# Mutating a minibinder against an HTH cro/C1-type domain

A phenylalanine stands out on the long N-terminal loop of the target, an HTH cro/C1-type domain-containing protein from Bacillota. A 92-residue, four-helix minibinder surrounds this ring and reaches across to the target's helices.

Target sequence: MSTHPFRIIKPEAGGVGLKTRKLELGTKNLVGARVTQARLARGMKQIELLAQLQLSGVDLSVPALSLLEGQKRPVTDKELCALADALHVSVDWLLGR

Starting binder: PSEEYYKEELKENKEEVKDWSDEQLLKAFDQVEDYAQEATGNKELIEFMKFFLNKLKVAAKRQTDKEDKIIFEERIDVLAYMIKELEKLQNQ

Backbone model:
């Protein structure tokens, strides 16, 4: 078994434009789309949110936050709480409750 | 896979991407992100990521919608960060 080479596949064109990232969400967490929404509502870049999380003792890389927001990575309870605090929303709001 | 195999993949990937639309570039970012997360930092992947980064930068300049431009810029930031991290692994 060899390592998997990197082969990029041409995506299908179409749909309603460039805003479809939210519609292509994964299923590995429940909060990523709302994290994106709250972050953008505050005019924050991902790296700025990461800086806030570090103040709370949560150490995520830029790619890890990108995967989390795309719902392609699980979120831990500590990460969830730190996200809620940094974004000034409740945990329930992030979970869509 | 051998170095020659990765060099051939690099060439083919660049040729494939050449005439993709802005939407296709944006959608394809997920594939590049996935490869970067699984890779150990081979030279050819890093070179392709730099090529793809440039394509995203050009596409970002074409966007007239503010939200679309922000989406491209975020992808650019993520890819640039991943390139830097993989380069560190390559230099260990």
């Amino acid at each position: 078994m060899s390592t998997h080479p990197f082969r990029i596949i041409k995506p299908e064109a179409g749909g309603v434009g460039l805003k479809t990232r939210k519609l292509e969400l994964g299923t590995k967490n429940l909060v990523g789309a709302r994290v994106t929404q709250a972050r953008l509502a505050r005019g924050m870049k991902q790296i700025e949110l990461l800086a806030q999380l570090q103040l709370s003792g949560v150490d995520l890389s830029v790619p890890a936050l990108s995967l989390l927001e795309g719902q392609k990575r699980p979120v831990t309870d500590k990460e969830l709480c730190a996200l809620a605090d940094a974004l000034h929303v409740s945990v329930d709001w992030l979970l869509g409750r | 896979p051998s170095e020659e195999y990765y060099k051939e993949e690099l060439k083919e990937n660049k040729e494939e991407v050449k005439d993709w639309s802005d939407e296709q570039l944006l959608k394809a970012f997920d594939q590049v992100e996935d490869y970067a997360q699984e890779a150990t930092g081979n030279k050819e992947l890093i070179e392709f990521m730099k090529f793809f980064l440039n394509k995203l930068k050009v596409a970002a300049k074409r966007q007239t919608d503010k939200e679309d431009k922000i989406i491209f810029e975020e992808r650019i930031d993520v890819l640039a960060y991943m390139i830097k991290e993989l380069e560190k692994l390559q230099n260990q």

Computation, not measurement, supplies every structure and every verdict on whether a mutation strengthens, weakens or preserves binding. Each round modifies the parent, the best design so far. Residues belong to the binder unless marked as the target's.

## Round 1

Trp20, a loop residue lying along target Ile8 through Pro11, is mutated to Gln. Computed binding is about level, and the parent stays. Gln20 makes no lasting target contact, suggesting that the indole adds little overall.

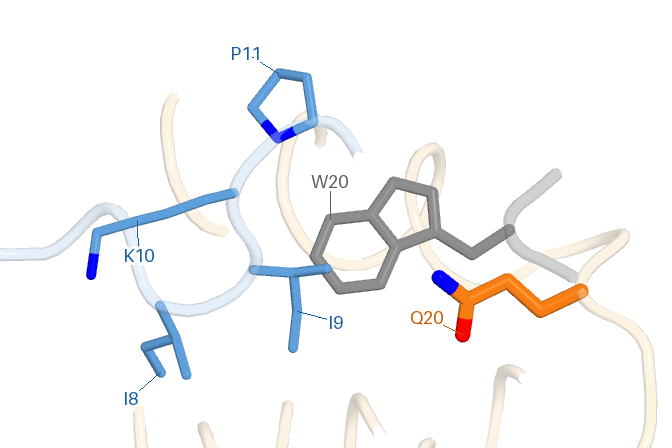
Trp20 (gray, old) to Gln (orange, new), with target Ile8 through Pro11 (blue). Dashes in these pictures mark polar contacts in a single prediction; the text follows the consensus of the predictions, so the two can differ.

## Round 2

Asp77 to Thr and Val78 to Pro alter helix 4, where Asp77 grazes target Lys45 and Val78 rests on target Val62 and Ser66. The pair scores below the parent and is dropped. No reliable pose emerges; proline may disrupt the helix, though it is not tested alone.

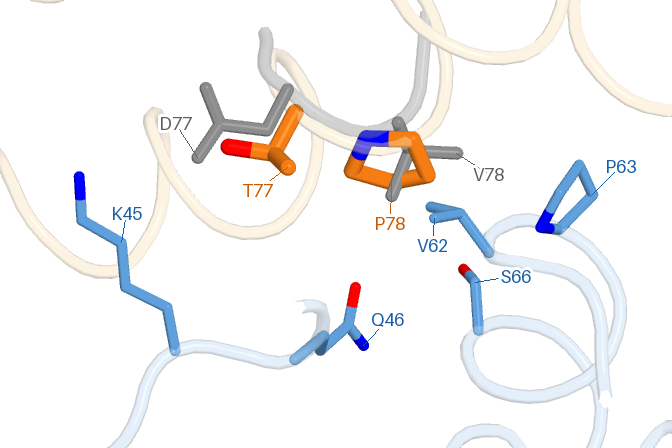
Val78 to Pro and Asp77 to Thr, overlaid on the parent's pose, near target Lys45, Val62 and Ser66.

## Round 3

Glu33 to Asn replaces a helix 2 residue that pairs with target Lys72, hydrogen-bonds to target Ser66 and touches target Leu67. Predicted affinity is lower. The binder's placement becomes uncertain, plausibly because the shorter, neutral amide cannot form the salt bridge.

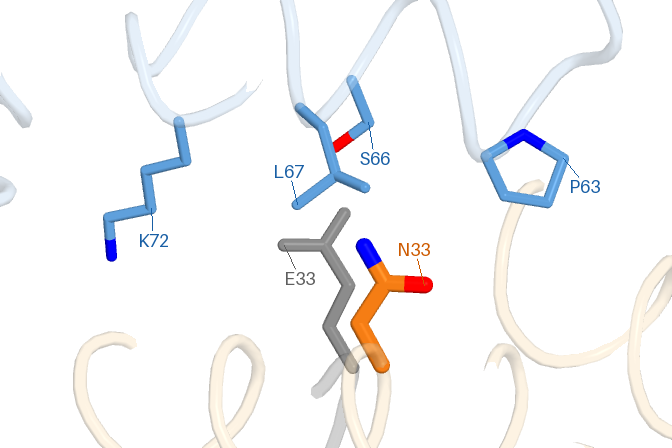
Glu33 to Asn, with target Ser66, Leu67 and Lys72.

## Round 4

Glu44 to Gln changes a helix 3 neighbour of target Phe6, and Glu74 to Tyr changes the helix 4 salt-bridge partner of target Arg39. Computed binding goes down. The complex is not modelled confidently, and losing either charge could be responsible.

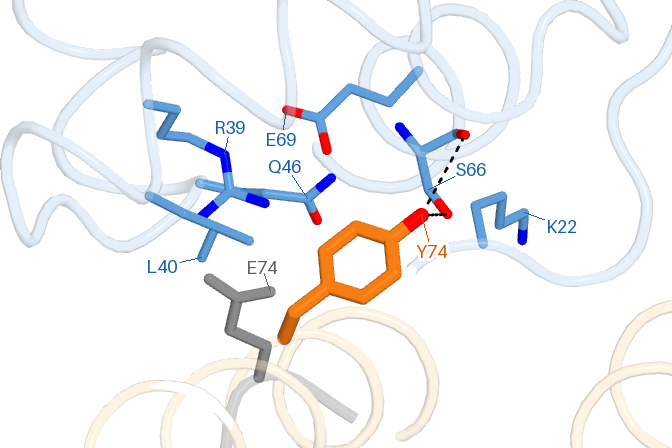
Glu74 to Tyr, with target Arg39, Leu40 and Gln46.

## Round 5

Leu45, set against target Phe6 from helix 3, becomes Phe. The modelled interface improves, making this the new parent. Phe45 keeps the contact, probably benefiting from ring-to-ring packing. Nearby, Glu9 now meets target Phe6 and Glu16 meets target Ile8.

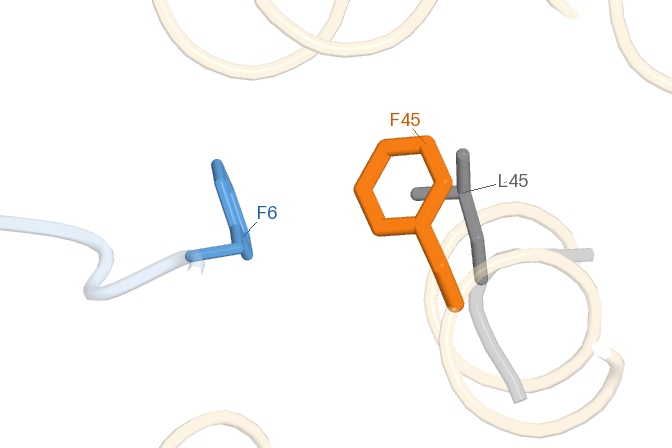
Leu45 to Phe, beside target Phe6.

## Round 6

Gln31 to Gly and Gln37 to Glu both fall in helix 2. Gln31 hydrogen-bonds to the backbone of target Ile9, while Gln37 touches target Leu67. The variant scores below the parent. Its pose is unresolved, but glycine cannot supply a side-chain hydrogen bond and may loosen the helix.

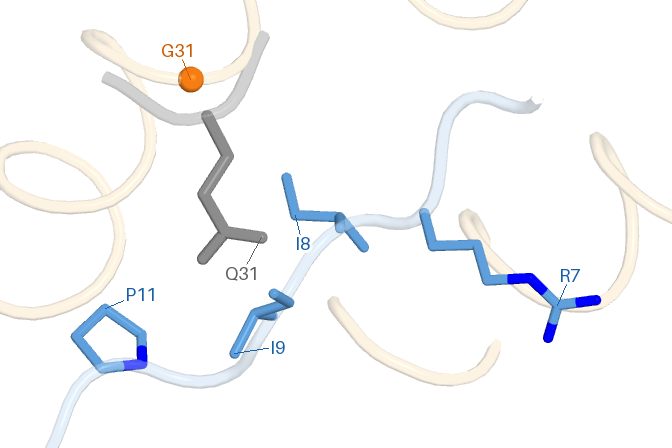
Gln31 to Gly, with target Ile8 and Ile9.

## Round 7

This round combines Trp20 to Phe, Leu26 to Ala and Glu67 to Ile. Trp20 lines target Ile8 through Pro11, Leu26 (helix 2) touches target Leu18, and Glu67 (helix 4) has no stable partner in this parent. Predicted affinity is far higher, and all three carry forward.

Phe20 and Ala26 retain most of the old contacts. Ile67 settles against target Lys19 and Leu40, Ile70 against target Gly43 and Lys45, and Ile71 against target Leu18. Broader nonpolar packing along helix 4 may explain the gain, although no mutation is isolated.

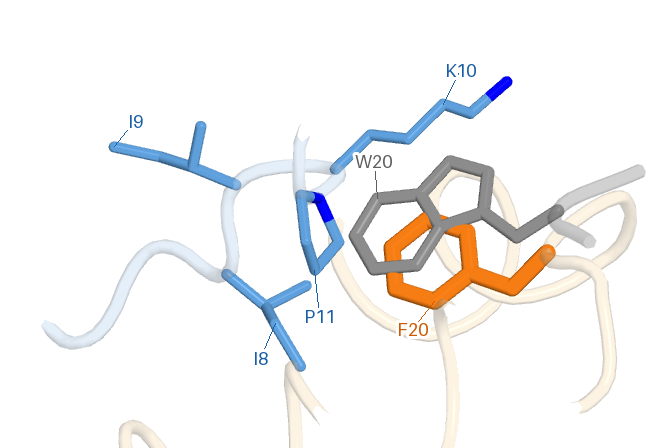
Trp20 to Phe, with target Ile8 through Pro11.

## Round 8

Tyr5 to Phe, Ala26 to Ser and Asp34 to Trp come together. Tyr5 brushes target Pro5, Ala26 contacts target Leu18, and Asp34 pairs with target Lys72. The modelled interface deteriorates. Phe5 sits on target Pro5, but Ser26 and Trp34 disengage and Ile71 leaves target Leu18. The lost packing and salt bridge probably outweigh the added contact.

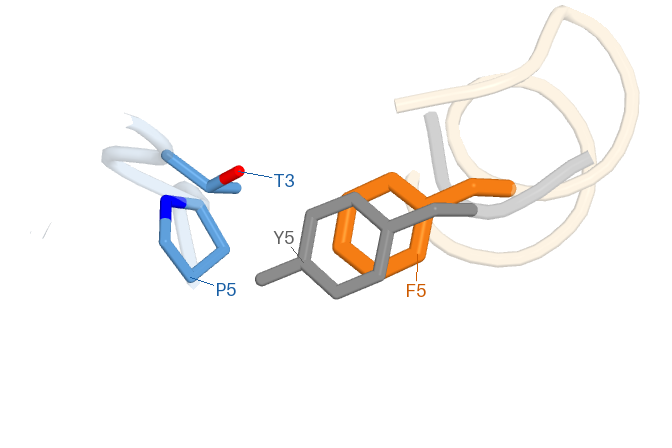
Tyr5 to Phe, with target Thr3 and Pro5.

## Round 9

Glu9 to Leu, Asn13 to Phe and Gln31 to Thr replace side chains that hydrogen-bond to the target backbone at Phe6, Ile8 and Ile9. The set is predicted to diminish binding. Phe13 and Thr31 still lean on the target loop and Leu9 skims it, but their hydrogen bonds are gone. Packing seems a poor substitute here.

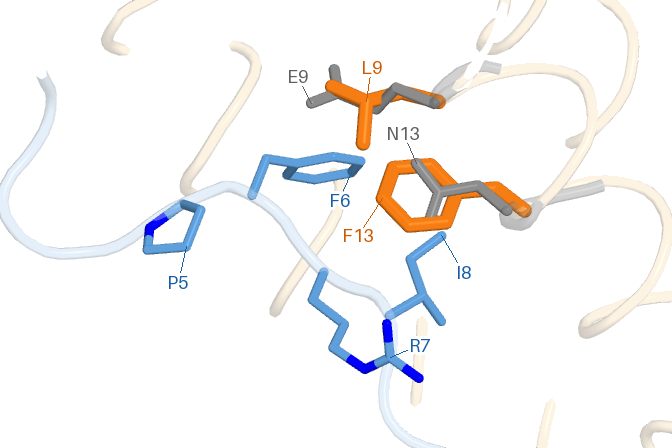
Asn13 to Phe and Glu9 to Leu, with target Pro5 through Ile8.

## Round 10

Phe72, a helix 4 contact of target Leu18, is mutated to Tyr. Computed binding goes down sharply. Tyr72 still touches that leucine, while Glu9 loses target Phe6 and Phe20 loses target Ile8. Burying a hydroxyl may be costly, but the local contacts do not explain so large a drop.

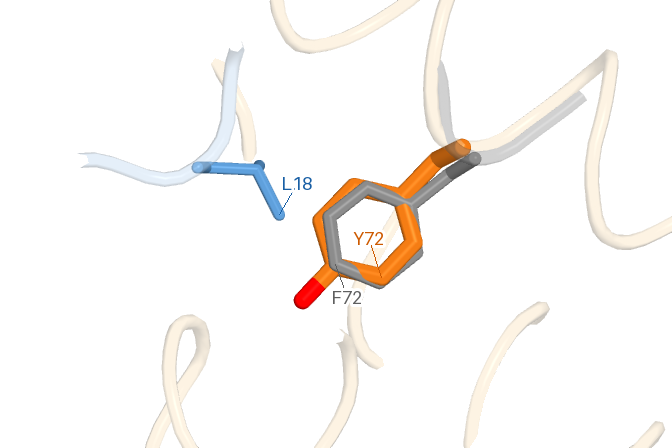
Phe72 to Tyr, beside target Leu18.

## Round 11

Phe48 to Trp enlarges a helix 3 ring that meets target Phe6 and Ile8. It scores below the parent. Trp48 keeps both partners, yet Glu9 and Glu16 lose their hold on them, suggesting that the extra bulk shifts the loop.

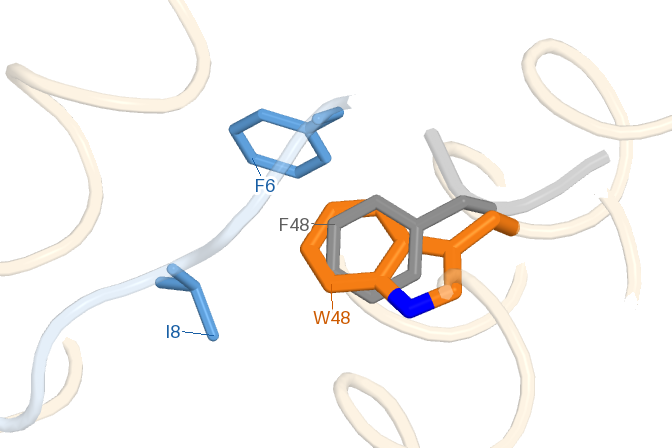
Phe48 to Trp, with target Phe6 and Ile8.

## Round 12

Glu74 to Lys and Asp77 to Leu replace acids that, in this parent, pair with target Arg39 and Lys45 respectively. Predicted affinity is far lower. No dependable pose is found; removing both acids and facing a basic patch with lysine is a likely cause.

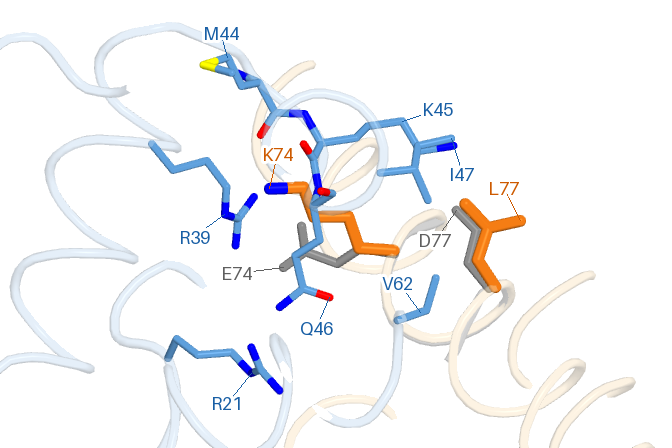
Glu74 to Lys and Asp77 to Leu, overlaid on the parent's pose, near target Arg39 and Lys45.

## Round 13

The mutations are Asn13 to Met, Gln37 to Ile and Glu74 to Asn. Asn13 bonds to the target loop's backbone, Gln37 touches target Leu67, and Glu74 pairs with target Arg39. The variant scores far below the parent. It cannot be placed with confidence, perhaps because it gives up polar anchors on separate parts of the site.

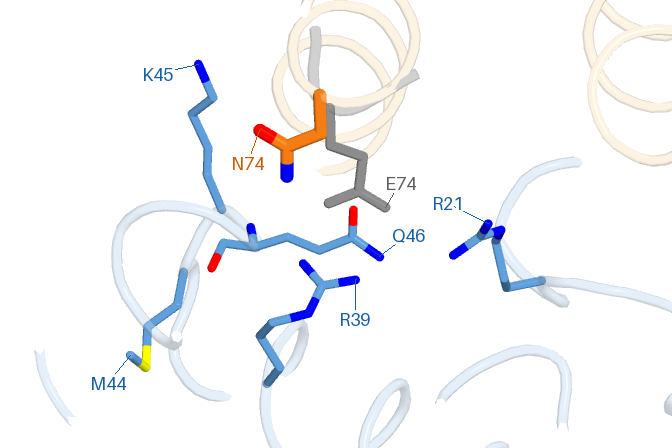
Glu74 to Asn, overlaid on the parent's pose, near target Arg39 and Gln46.

## Round 14

Tyr81 to Ala trims a helix 4 residue covering target Ser61, Val62 and Pro63. This is predicted to boost binding and is kept. Ala81 touches only target Pro63, and Glu33 trades target Lys22 for target Lys72. Less bulk may let the binder seat more comfortably.

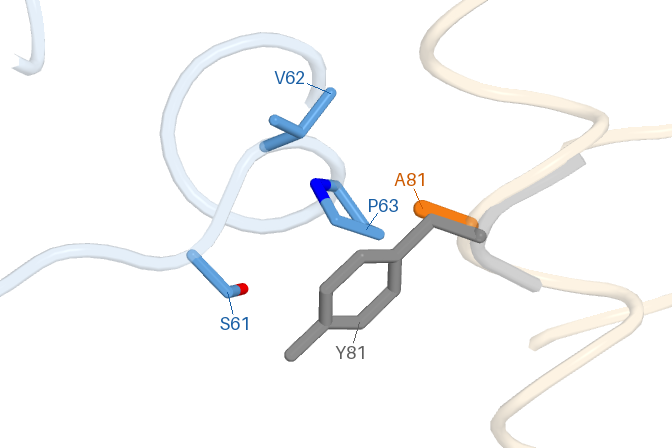
Tyr81 to Ala, with target Ser61, Val62 and Pro63.

## Round 15

Gln24 to Trp joins Tyr35 to Thr and Ile71 to Glu. Gln24 and Tyr35 hydrogen-bond to the target backbone at Pro11 and His4 respectively, and Ile71 lies against target Leu18 and Leu40. The modelled interface deteriorates greatly. Trp24 and Thr35 keep some packing without those bonds, and Glu71 makes only glancing contact. Both the missing bonds and a charge beside leucines could contribute.

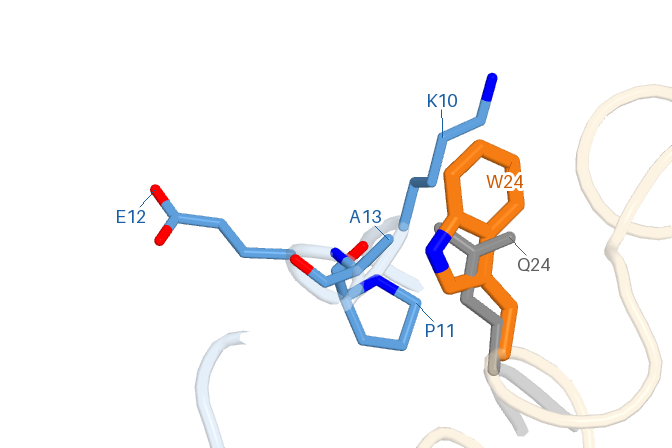
Gln24 to Trp, with target Lys10 and Pro11.

## Round 16

Tyr5 to Glu accompanies Glu74 to Asp. Tyr5 hardly reaches target Pro5, while Glu74 pairs with target Arg39 and touches target Gln46. Computed binding goes up markedly, and both mutations enter the parent.

Glu5 has no persistent target contact. Asp74 keeps the salt bridge, adds packing with target Lys45 and hydrogen-bonds to the backbone of target Gln46. Asp68 also pairs with target Lys19. The shorter acid appears to fit better, though Glu5 may share the credit.

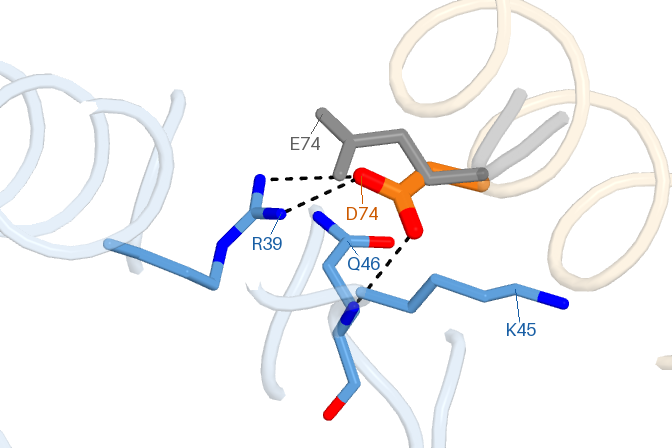
Glu74 to Asp, with target Arg39, Lys45 and Gln46.

## Round 17

Pro1 to Ile, Phe29 to Tyr and Phe48 to Val are combined. Pro1 grazes target Thr3, Phe29 skims target Arg21 and Ser66, and Phe48 contacts target Phe6 and Ile8. Predicted affinity is lower. Ile1 and Tyr29 offer little or no contact, and Val48 reaches only target Phe6, so valine may be too small.

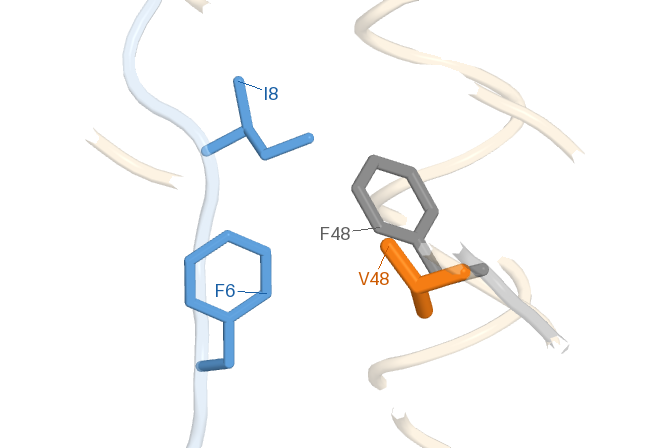
Phe48 to Val, with target Phe6 and Ile8.

## Round 18

Glu16, which rests on target Ile8 from helix 1, becomes Leu. Computed binding is essentially unchanged, so the parent stays. Leu16 makes the same contact, which either side chain's carbons can apparently provide.

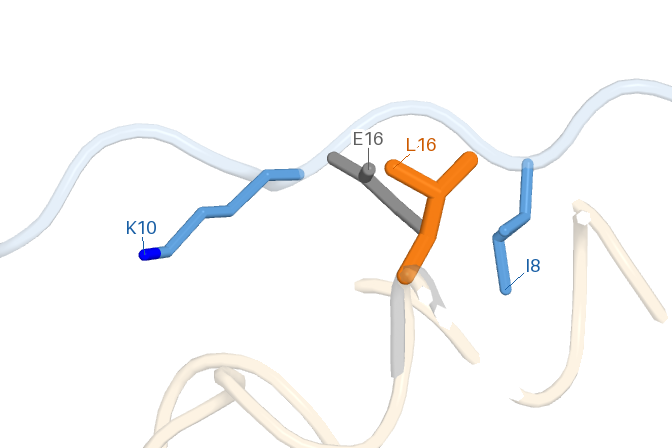
Glu16 to Leu, with target Ile8 and Lys10.

## The final design

The round 16 design is best overall, with a confidently modelled interface and far higher predicted affinity than the start. It carries Tyr5 to Glu, Trp20 to Phe, Leu26 to Ala, Leu45 to Phe, Glu67 to Ile, Glu74 to Asp and Tyr81 to Ala.

Final binder: PSEEEYKEELKENKEEVKDFSDEQLAKAFDQVEDYAQEATGNKEFIEFMKFFLNKLKVAAKRQTDKIDKIIFEDRIDVLAAMIKELEKLQNQ

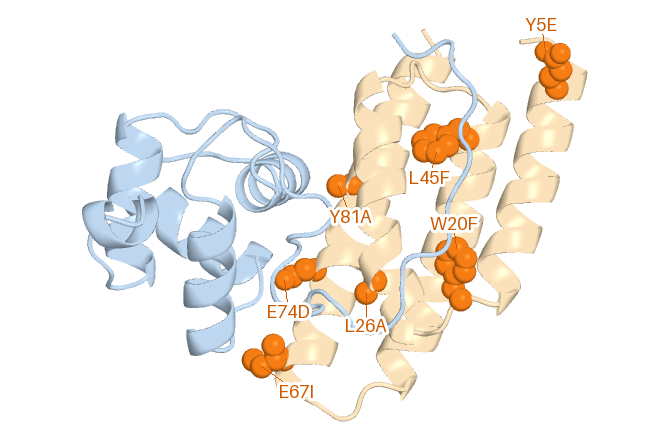
The final complex, with the target pale blue, the binder pale orange and side chains that differ from the start as orange spheres.

## What this target wants

Around target Phe6 and Ile8, the predictions favor phenylalanine at binder positions 45 and 48; at 48, tryptophan seems too large and valine possibly too small. They also favor polar side chains that hydrogen-bond to this loop's exposed backbone, namely Glu9, Asn13, Gln24, Gln31 and Tyr35, although these are only tested in combinations.

Near target Leu18 and Leu40, nonpolar residues fare best: Ile67, Ile71 and Phe72, which tolerates an added hydroxyl poorly. The target's basic residues call for acids, with Glu33 facing target Lys72 and, on evidence from combined mutations, Asp74 and Asp77 facing target Arg39 and Lys45. Beside target Pro63, alanine is preferred to tyrosine at position 81.

The predictions argue against neutralizing or reversing those acids, trading backbone hydrogen bonds for bulk, adding polar groups near target Leu18 and, tentatively, placing proline in helix 4.